# Side-chain replacements in a nanobody against tubulin-specific chaperone A

The surface covered by the binder was a largely helical face of fungal tubulin-specific chaperone A, where hydrophobic side chains lay among polar and charged ones. The binder was a nanobody of 123 residues. All structures and binding outcomes described here were computed, and none came from an experiment.

Target sequence: MPLSQLKIKTNVVKRIHKEHISYQKEAEQQQKRIDKLIADGADEADVRKQKEVLEETFQMIPDVKKRLAKAYQDLEAQVENGDNSDANELQEAQTTLSEISADV

Starting nanobody: DVQLVESGGGLVQPGGSLRLSCAASGFTSDIKSMSWFRQAPGKEREFIGAIVLIVNLPYYADSEKGRFTISRDNSKNTLYLQMNSLRPEDTAVYYCAASSSFFGGSASEFAYWGQGTLVTVSS

Predicted complex (target, then binder):
Amino acid sequence: MPLSQLKIKTNVVKRIHKEHISYQKEAEQQQKRIDKLIADGADEADVRKQKEVLEETFQMIPDVKKRLAKAYQDLEAQVENGDNSDANELQEAQTTLSEISADV
Amino acid sequence: DVQLVESGGGLVQPGGSLRLSCAASGFTSDIKSMSWFRQAPGKEREFIGAIVLIVNLPYYADSEKGRFTISRDNSKNTLYLQMNSLRPEDTAVYYCAASSSFFGGSASEFAYWGQGTLVTVSS
Repeated sequence: MPLSQLKIKTNVVKRIHKEHISYQKEAEQQQKRIDKLIADGADEADVRKQKEVLEETFQMIPDVKKRLAKAYQDLEAQVENGDNSDANELQEAQTTLSEISADV
Repeated sequence: DVQLVESGGGLVQPGGSLRLSCAASGFTSDIKSMSWFRQAPGKEREFIGAIVLIVNLPYYADSEKGRFTISRDNSKNTLYLQMNSLRPEDTAVYYCAASSSFFGGSASEFAYWGQGTLVTVSS
């Protein structure tokens, strides 16, 4: 059986949210690397180069947040207007919307 | 203790400019970003923008149209909001906030708040 539209849209939201979290974790790891370089007395040029890498990571966040907001709206519409006969899928979608709403 | 103290609010005519300051103290290494919010009468707090402290990189709400600039004085741990071309709809209480997250756009993502400073834009 093919996946329902409700399940597909729930999975899209979960995937984009995981991508957003991964950028946050990557940024945290990059800051720890920069802090260690500074503590070890690394050359200022090396520190600046690592900060440029971190800036690239930060620039990805607006796109991910925009994609998440669109996916969230699509899931909301499916929950409100769709033919959603599977109670477990509906509860999963509603839980997903509730858990992610602060990040949208 | 983390403390945030806003200043620089006041009455200004439409088209005018104003610079707000937020003096910060007591930051731990866990604090990753500082931000400006505003709250107009009868409305929810609205994100203006933030700065990522490690790289001094500002970012702004999608609705921001380039009239406001966020900057930071590293030597004084002070966040600034430069507001230009002010309009009556910019009348609000302006808040400084800080977060242990790099990225935020909602009030729930910020754990530390100042008392606010009132900006009134009126002819």

Residues were numbered sequentially along each chain, without an antibody numbering scheme. At the start, the binder's CDR2 and CDR3 loops gathered around target Phe58, while CDR1 reached target Gln31. Each design was made from, and compared with, the parent sequence, meaning the best one up to that point.

## 1. V52Y

Binder Val52, in CDR2, rested against target Phe58. The V52Y variant was predicted to leave the binder about as able to bind, and was not kept. Tyrosine still touched Phe58, while binder Tyr59 gained contact with target Pro62 and binder Phe103 lost Phe58, changes that may have offset each other.

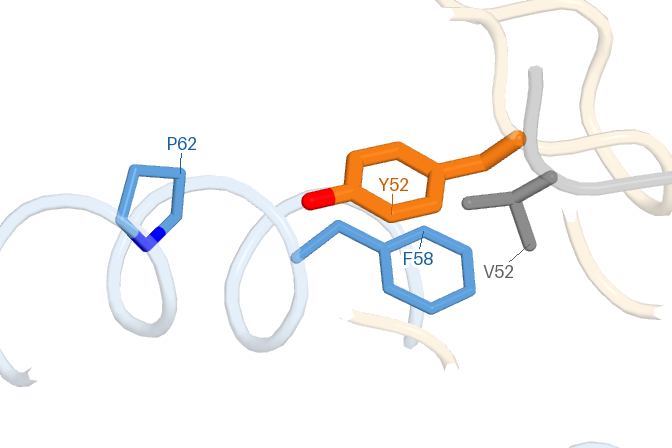
V52Y beside target Phe58 and Pro62, with the old side chain gray, the new one orange and target residues blue. Each close-up shows one of several predicted models, with close polar atoms joined by dashes; the description keeps to bonds found in a majority of the models.

## 2. K32A

Binder Lys32, in CDR1, lay against target Gln31. The predicted result of K32A was poorer binding, so lysine stayed. Alanine could not be placed reliably, but its methyl group was probably too short to reproduce that contact.

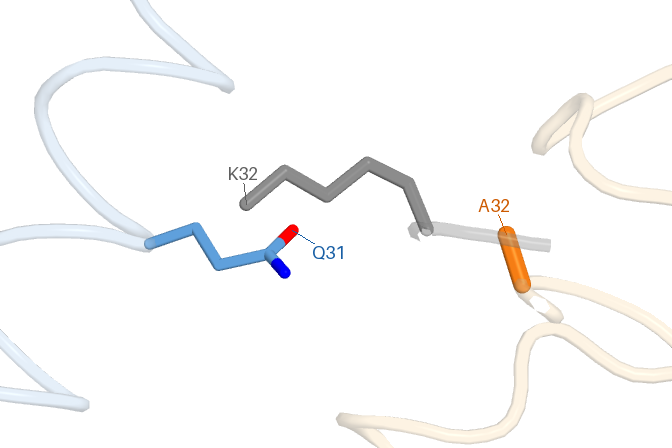
K32A beside target Gln31.

## 3. F102Y

Binder Phe102, in CDR3, touched target Ala27, Glu28, Gln31 and Phe58. Following F102Y, predicted binding was enhanced, and this design became the parent sequence. Tyrosine kept those contacts and added hydrogen bonds to Gln31 and the Ala27 backbone. Its hydroxyl apparently satisfied polar groups beside the ring without disturbing the packing.

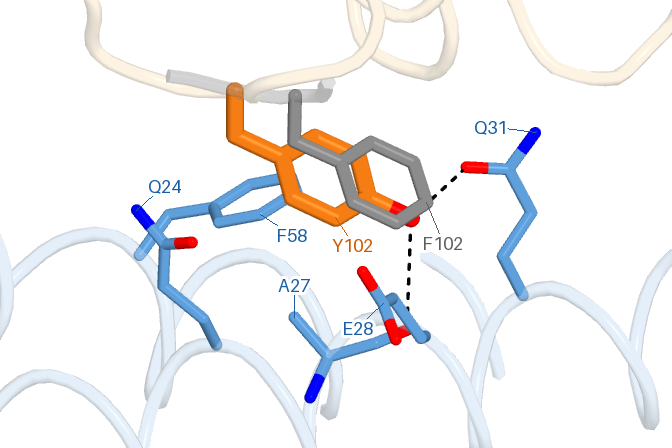
F102Y among target Gln24, Ala27, Glu28, Gln31 and Phe58.

## 4. F103Q and E109Y

In CDR3, binder Phe103 contacted target Phe58, Ile61, Pro62 and Lys65. That lysine also hydrogen-bonded to the Phe103 backbone and formed a salt bridge with binder Glu109. The computed verdict on F103Q with E109Y was far worse, and both were dropped. Neither new residue had a dependable position. Lost hydrophobic packing, lost charge pairing or both could have been responsible.

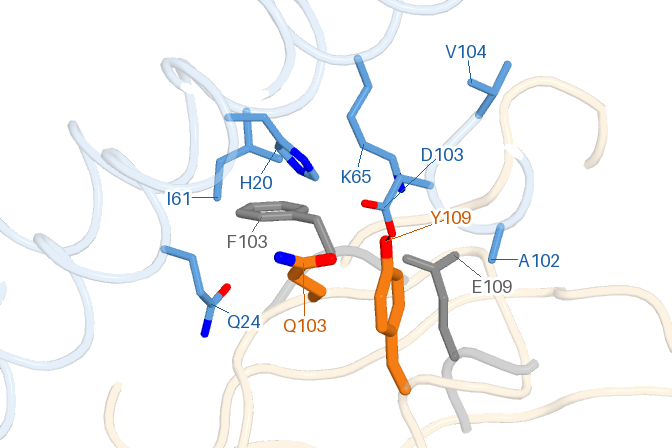
F103Q and E109Y near target Ile61, Lys65 and Asp103.

## 5. K32N

Binder Lys32 still leaned on target Gln31. Modelling indicated that K32N greatly weakened the interface, and the parent sequence stood. The placement of asparagine was uncertain. Like alanine, it lacked the reach and positive charge of lysine, either of which may have mattered.

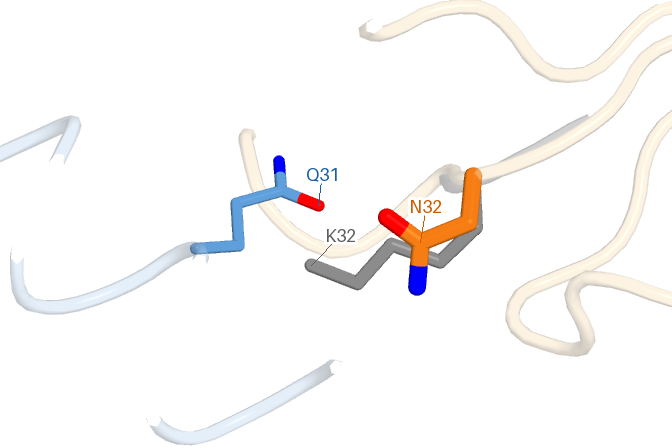
K32N, laid onto the earlier design's pose, beside target Gln31.

## 6. G105D

Binder Gly105, in CDR3, had no consistent contact with the target. The predicted grip of the G105D variant tightened greatly, making it the parent sequence. Aspartate formed a salt bridge with target Lys65, the likely source of the gain.

The surrounding contacts also shifted. Binder Tyr102 gained packing and a backbone hydrogen bond with target Gln24, and binder Ser108 bonded to the backbone of target Ala102. Binder Lys32 and Tyr102 ceased packing against target Gln31, and the binder's Phe103 backbone lost its bond to Lys65.

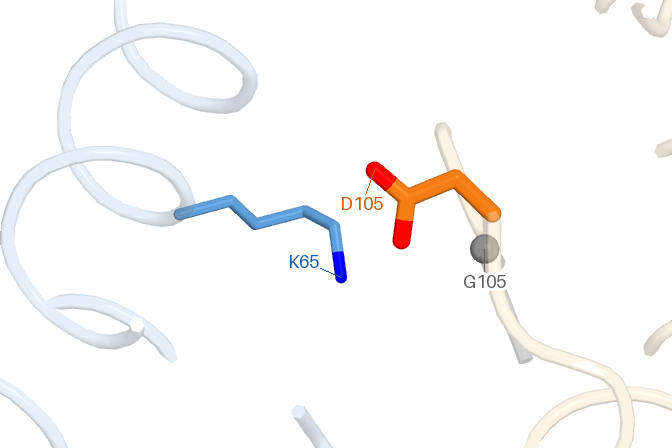
G105D beside target Lys65.

## 7. F103G and D105S

Binder Phe103 covered target Phe58, Ile61 and Pro62, while binder Asp105 paired with target Lys65. Together, F103G and D105S were expected to leave the binder far less able to bind, and were discarded. Neither residue could be located with confidence. The pair removed both a ring and a charge, whose separate costs remained unknown.

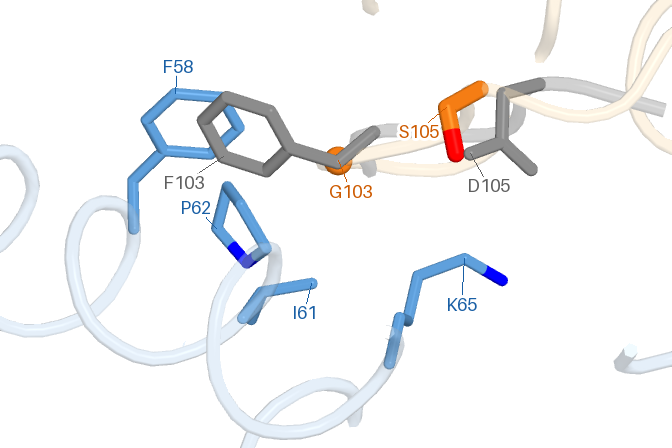
F103G and D105S near target Phe58, Ile61, Pro62 and Lys65.

## 8. V55F and G104A

Binder Val55, in CDR2, touched target Lys51, Glu55 and Phe58, and binder Gly104, in CDR3, grazed target Lys65. For V55F with G104A, the prediction was improved binding, and both entered the parent sequence. Phenylalanine kept the contacts of valine and added target Leu54, whereas alanine still only brushed Lys65. Broader hydrophobic packing was a plausible cause, although neither replacement was tested alone.

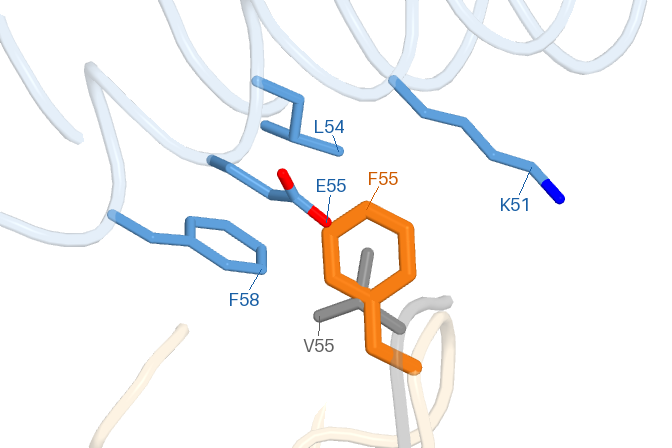
V55F among target Lys51, Leu54, Glu55 and Phe58.

## 9. Y102F and F103L

Binder Tyr102 lay against target Gln24, Ala27, Glu28 and Phe58 and hydrogen-bonded to Gln31; binder Phe103 met target Phe58, Ile61 and Pro62. Following Y102F and F103L, computed binding was sharply reduced, and neither was retained. Both new residues kept their packing partners, and binder Lys32 gained a salt bridge with target Glu28, but the Gln31 hydrogen bond disappeared. The missing hydroxyl and the smaller surface of leucine may both have contributed.

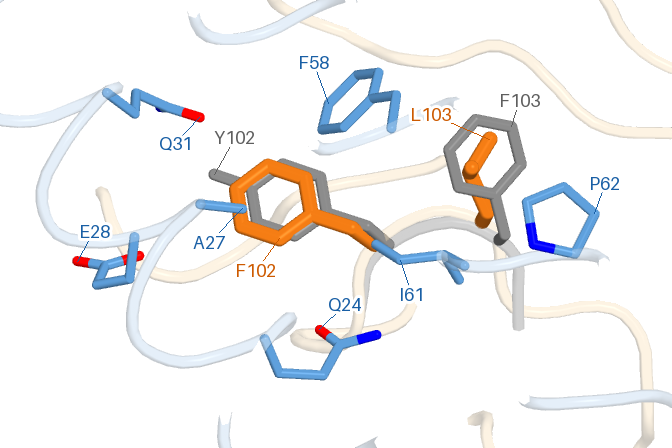
Y102F and F103L near target Gln24, Gln31, Phe58, Ile61 and Pro62.

## 10. S106R

Binder Ser106, in CDR3, hydrogen-bonded to the backbone of target Val104. S106R was predicted to make little difference, so serine remained. Arginine exchanged the bond for packing against Val104, and binder Glu109 lost contact with target Asp103. This site, at the end of the target chain, perhaps had room for either side chain.

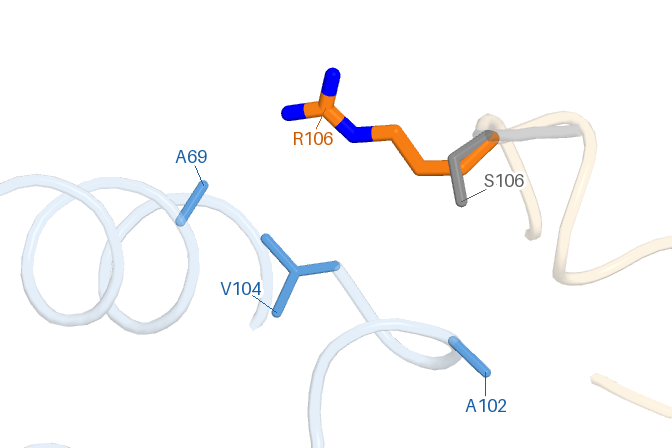
S106R near target Ala69, Ala102 and Val104.

## 11. S101H and F103S

In CDR3, binder Ser101 skimmed target Gln24, and binder Phe103 sat on target Phe58, Ile61 and Pro62. In the model, S101H with F103S severely weakened the interface, and the pair was set aside. Histidine settled against Gln24. Serine kept Ile61 and Pro62 and bonded through its backbone to target Lys65, but lost Phe58. Binder Ile54 also left Phe58 and met target Ile34, so poorer coverage of Phe58 may have outweighed the gains.

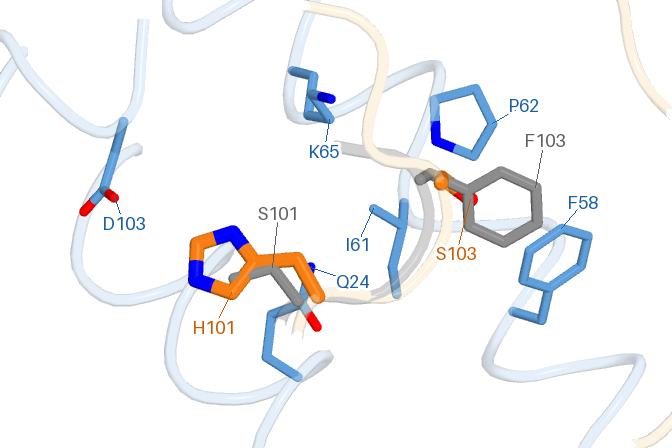
S101H and F103S near target Gln24, Phe58, Ile61, Pro62 and Lys65.

## 12. Y102R

Binder Tyr102 spanned target Gln24, Ala27, Glu28 and Phe58 while bonding to Gln31. The modelled grip of the Y102R variant loosened greatly, and tyrosine stayed. No trustworthy arrangement emerged for arginine. Despite the nearby acidic Glu28, a flexible cation was apparently a poor substitute for the ring.

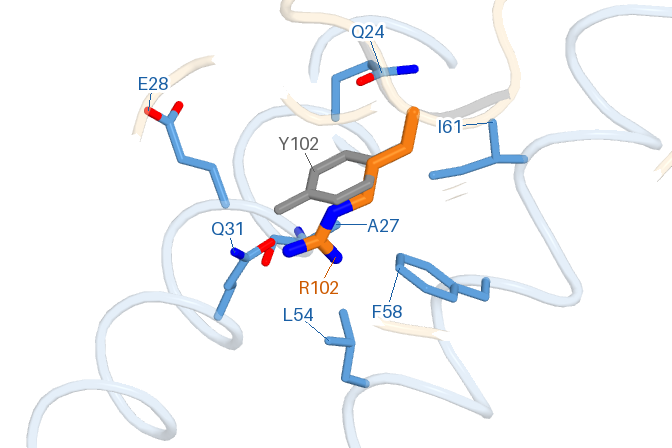
Y102R, laid onto the earlier design's pose, near target Gln24, Glu28, Gln31 and Phe58.

## 13. F103L and E109R

Binder Phe103 contacted target Phe58, Ile61 and Pro62; binder Glu109 paired with target Lys65 and touched Asp103. F103L with E109R was predicted to leave the binder much less able to bind, and was not carried forward. The geometry of both residues was uncertain. Arginine may have repelled Lys65, but its effect could not be separated from the loss of the ring.

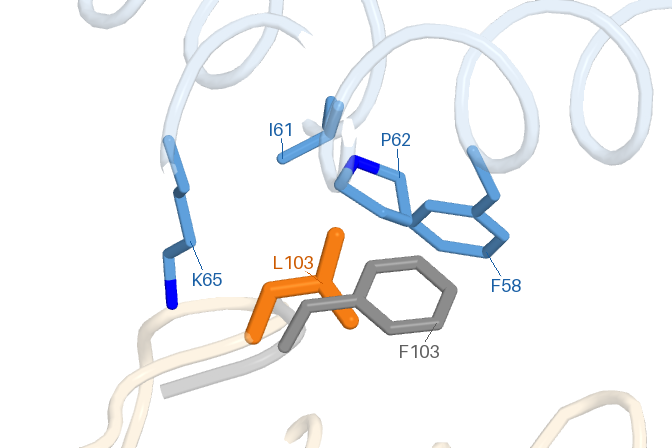
F103L near target Phe58, Ile61, Pro62 and Lys65.

## 14. Y102I

Binder Tyr102 combined a hydrogen bond to target Gln31 with packing on Gln24, Ala27, Glu28 and Phe58. The computed result of Y102I was far poorer binding, leaving the parent sequence unchanged. Isoleucine took no well-defined position. Short, branched and nonpolar, it probably could neither span the site nor satisfy Gln31.

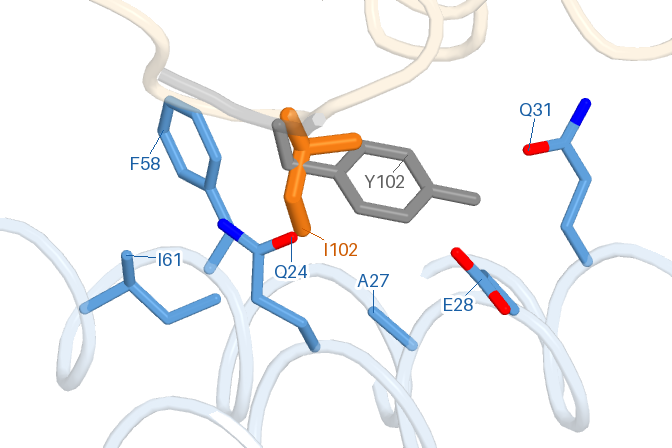
Y102I near target Gln24, Ala27, Glu28, Gln31 and Phe58.

## 15. V52F and F55E

Binder Val52 touched target Phe58, and binder Phe55 lay across target Lys51, Leu54, Glu55 and Phe58. Following V52F and F55E, predicted binding was greatly reduced, and both were dropped. Phe52 still met Phe58, but the new glutamate packed only against Lys51 and sat close to the target's own Glu55. Binder Ile54 also traded target Phe58 for Ile34. Charge repulsion and lost packing were likely causes, despite new hydrogen bonds from CDR3, though a cost from V52F was not excluded.

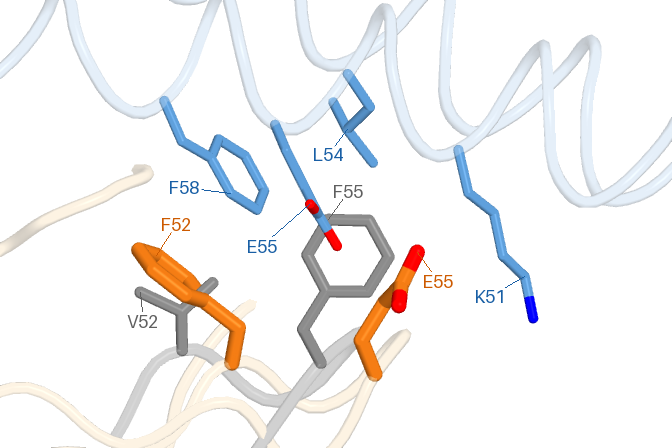
V52F and F55E near target Lys51, Leu54, Glu55 and Phe58.

## 16. F103H and D105Y

Binder Phe103 rested on target Phe58, Ile61 and Pro62, near the salt bridge from binder Asp105 to target Lys65. The modelled verdict on F103H with D105Y was far worse, and neither was kept. Their contacts could not be assigned reliably. A more polar ring on the hydrophobic patch, the loss of the acid or both may have accounted for the decline.

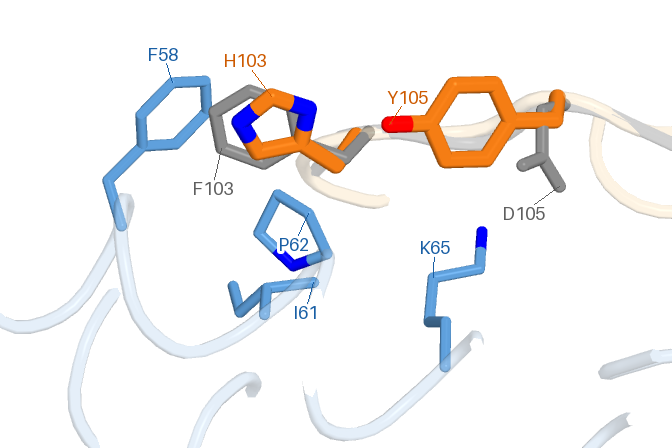
F103H and D105Y near target Phe58, Ile61, Pro62 and Lys65.

## 17. Y102W

Binder Tyr102 touched target Gln24, Ala27, Glu28 and Phe58 and bonded to Gln31. According to the model, Y102W greatly weakened the interface, so tyrosine was retained. Tryptophan gained packing with target Gln31 and Ile61 but lost Glu28 and the Gln31 hydrogen bond. Glu28 now paired with binder Lys32 and lay near the like-charged binder Asp30. Added bulk seemingly could not replace a well-placed hydroxyl.

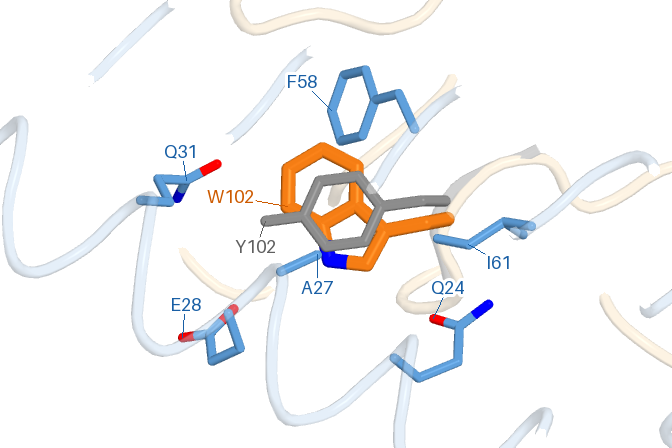
Y102W near target Gln24, Glu28, Gln31, Phe58 and Ile61.

## 18. F103W

Binder Phe103 fitted against target Phe58, Ile61 and Pro62. The predicted grip of the F103W variant loosened sharply, and phenylalanine stayed. Tryptophan kept those partners, reached target Lys65 and hydrogen-bonded to the Phe58 backbone. However, binder Ile54, Phe55 and Tyr102 lost target Phe58, Lys51 and Glu28, respectively, suggesting that the larger ring displaced other parts of the interface.

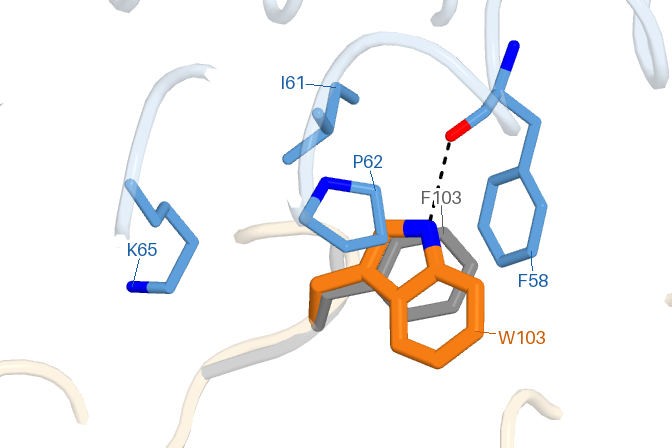
F103W near target Phe58, Ile61, Pro62 and Lys65.

## 19. L57F and Y102L

Binder Leu57, in CDR2, made marginal contact with target Phe58, while binder Tyr102 engaged target Gln24, Ala27, Glu28, Gln31 and Phe58. L57F with Y102L was expected to leave the binder far less able to bind, and was discarded. Neither side chain could be positioned with certainty. Losing tyrosine was a plausible cause, given the other replacements there, but the effect of L57F remained unknown.

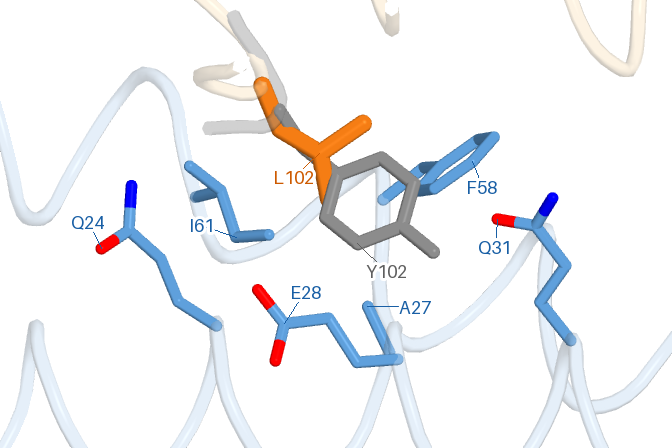
Y102L near target Gln24, Ala27, Glu28, Gln31 and Phe58.

## The best design and the preferences of the target

Design 8, carrying V55F, F102Y, G104A and G105D, ranked best overall. It was predicted to bind far better than the starting nanobody, and its interface was modelled with confidence.

Final nanobody: DVQLVESGGGLVQPGGSLRLSCAASGFTSDIKSMSWFRQAPGKEREFIGAIVLIFNLPYYADSEKGRFTISRDNSKNTLYLQMNSLRPEDTAVYYCAASSSYFADSASEFAYWGQGTLVTVSS

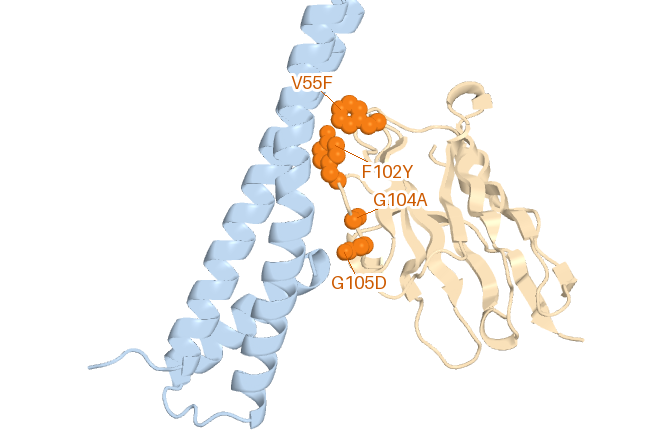
The final complex, with the target pale blue, the binder pale orange and side chains that differ from the start as orange spheres.

The predictions favored a hydrophobic cluster around target Phe58, formed by binder Val52, Ile54, Phe55, Tyr102 and Phe103. Binder position 102 was best served by tyrosine, which combined a flat ring with a hydrogen bond to target Gln31. Position 103 favored phenylalanine against target Phe58, Ile61 and Pro62, although only tryptophan was tested there alone. At position 55, a large hydrophobic residue reaching target Leu54 did well in company with binder Ala104.

Beside this cluster, the predictions favored acidic side chains facing target Lys65, most clearly binder Asp105 and less certainly Glu109. Binder positions 52 and 106 tolerated tyrosine and arginine, respectively, without benefit. The changes to avoid, on these predictions, were shortening binder Lys32 to a neutral residue, placing an acid next to target Glu55, removing the acids near target Lys65, and exchanging binder Tyr102 or Phe103 for smaller, larger or charged side chains.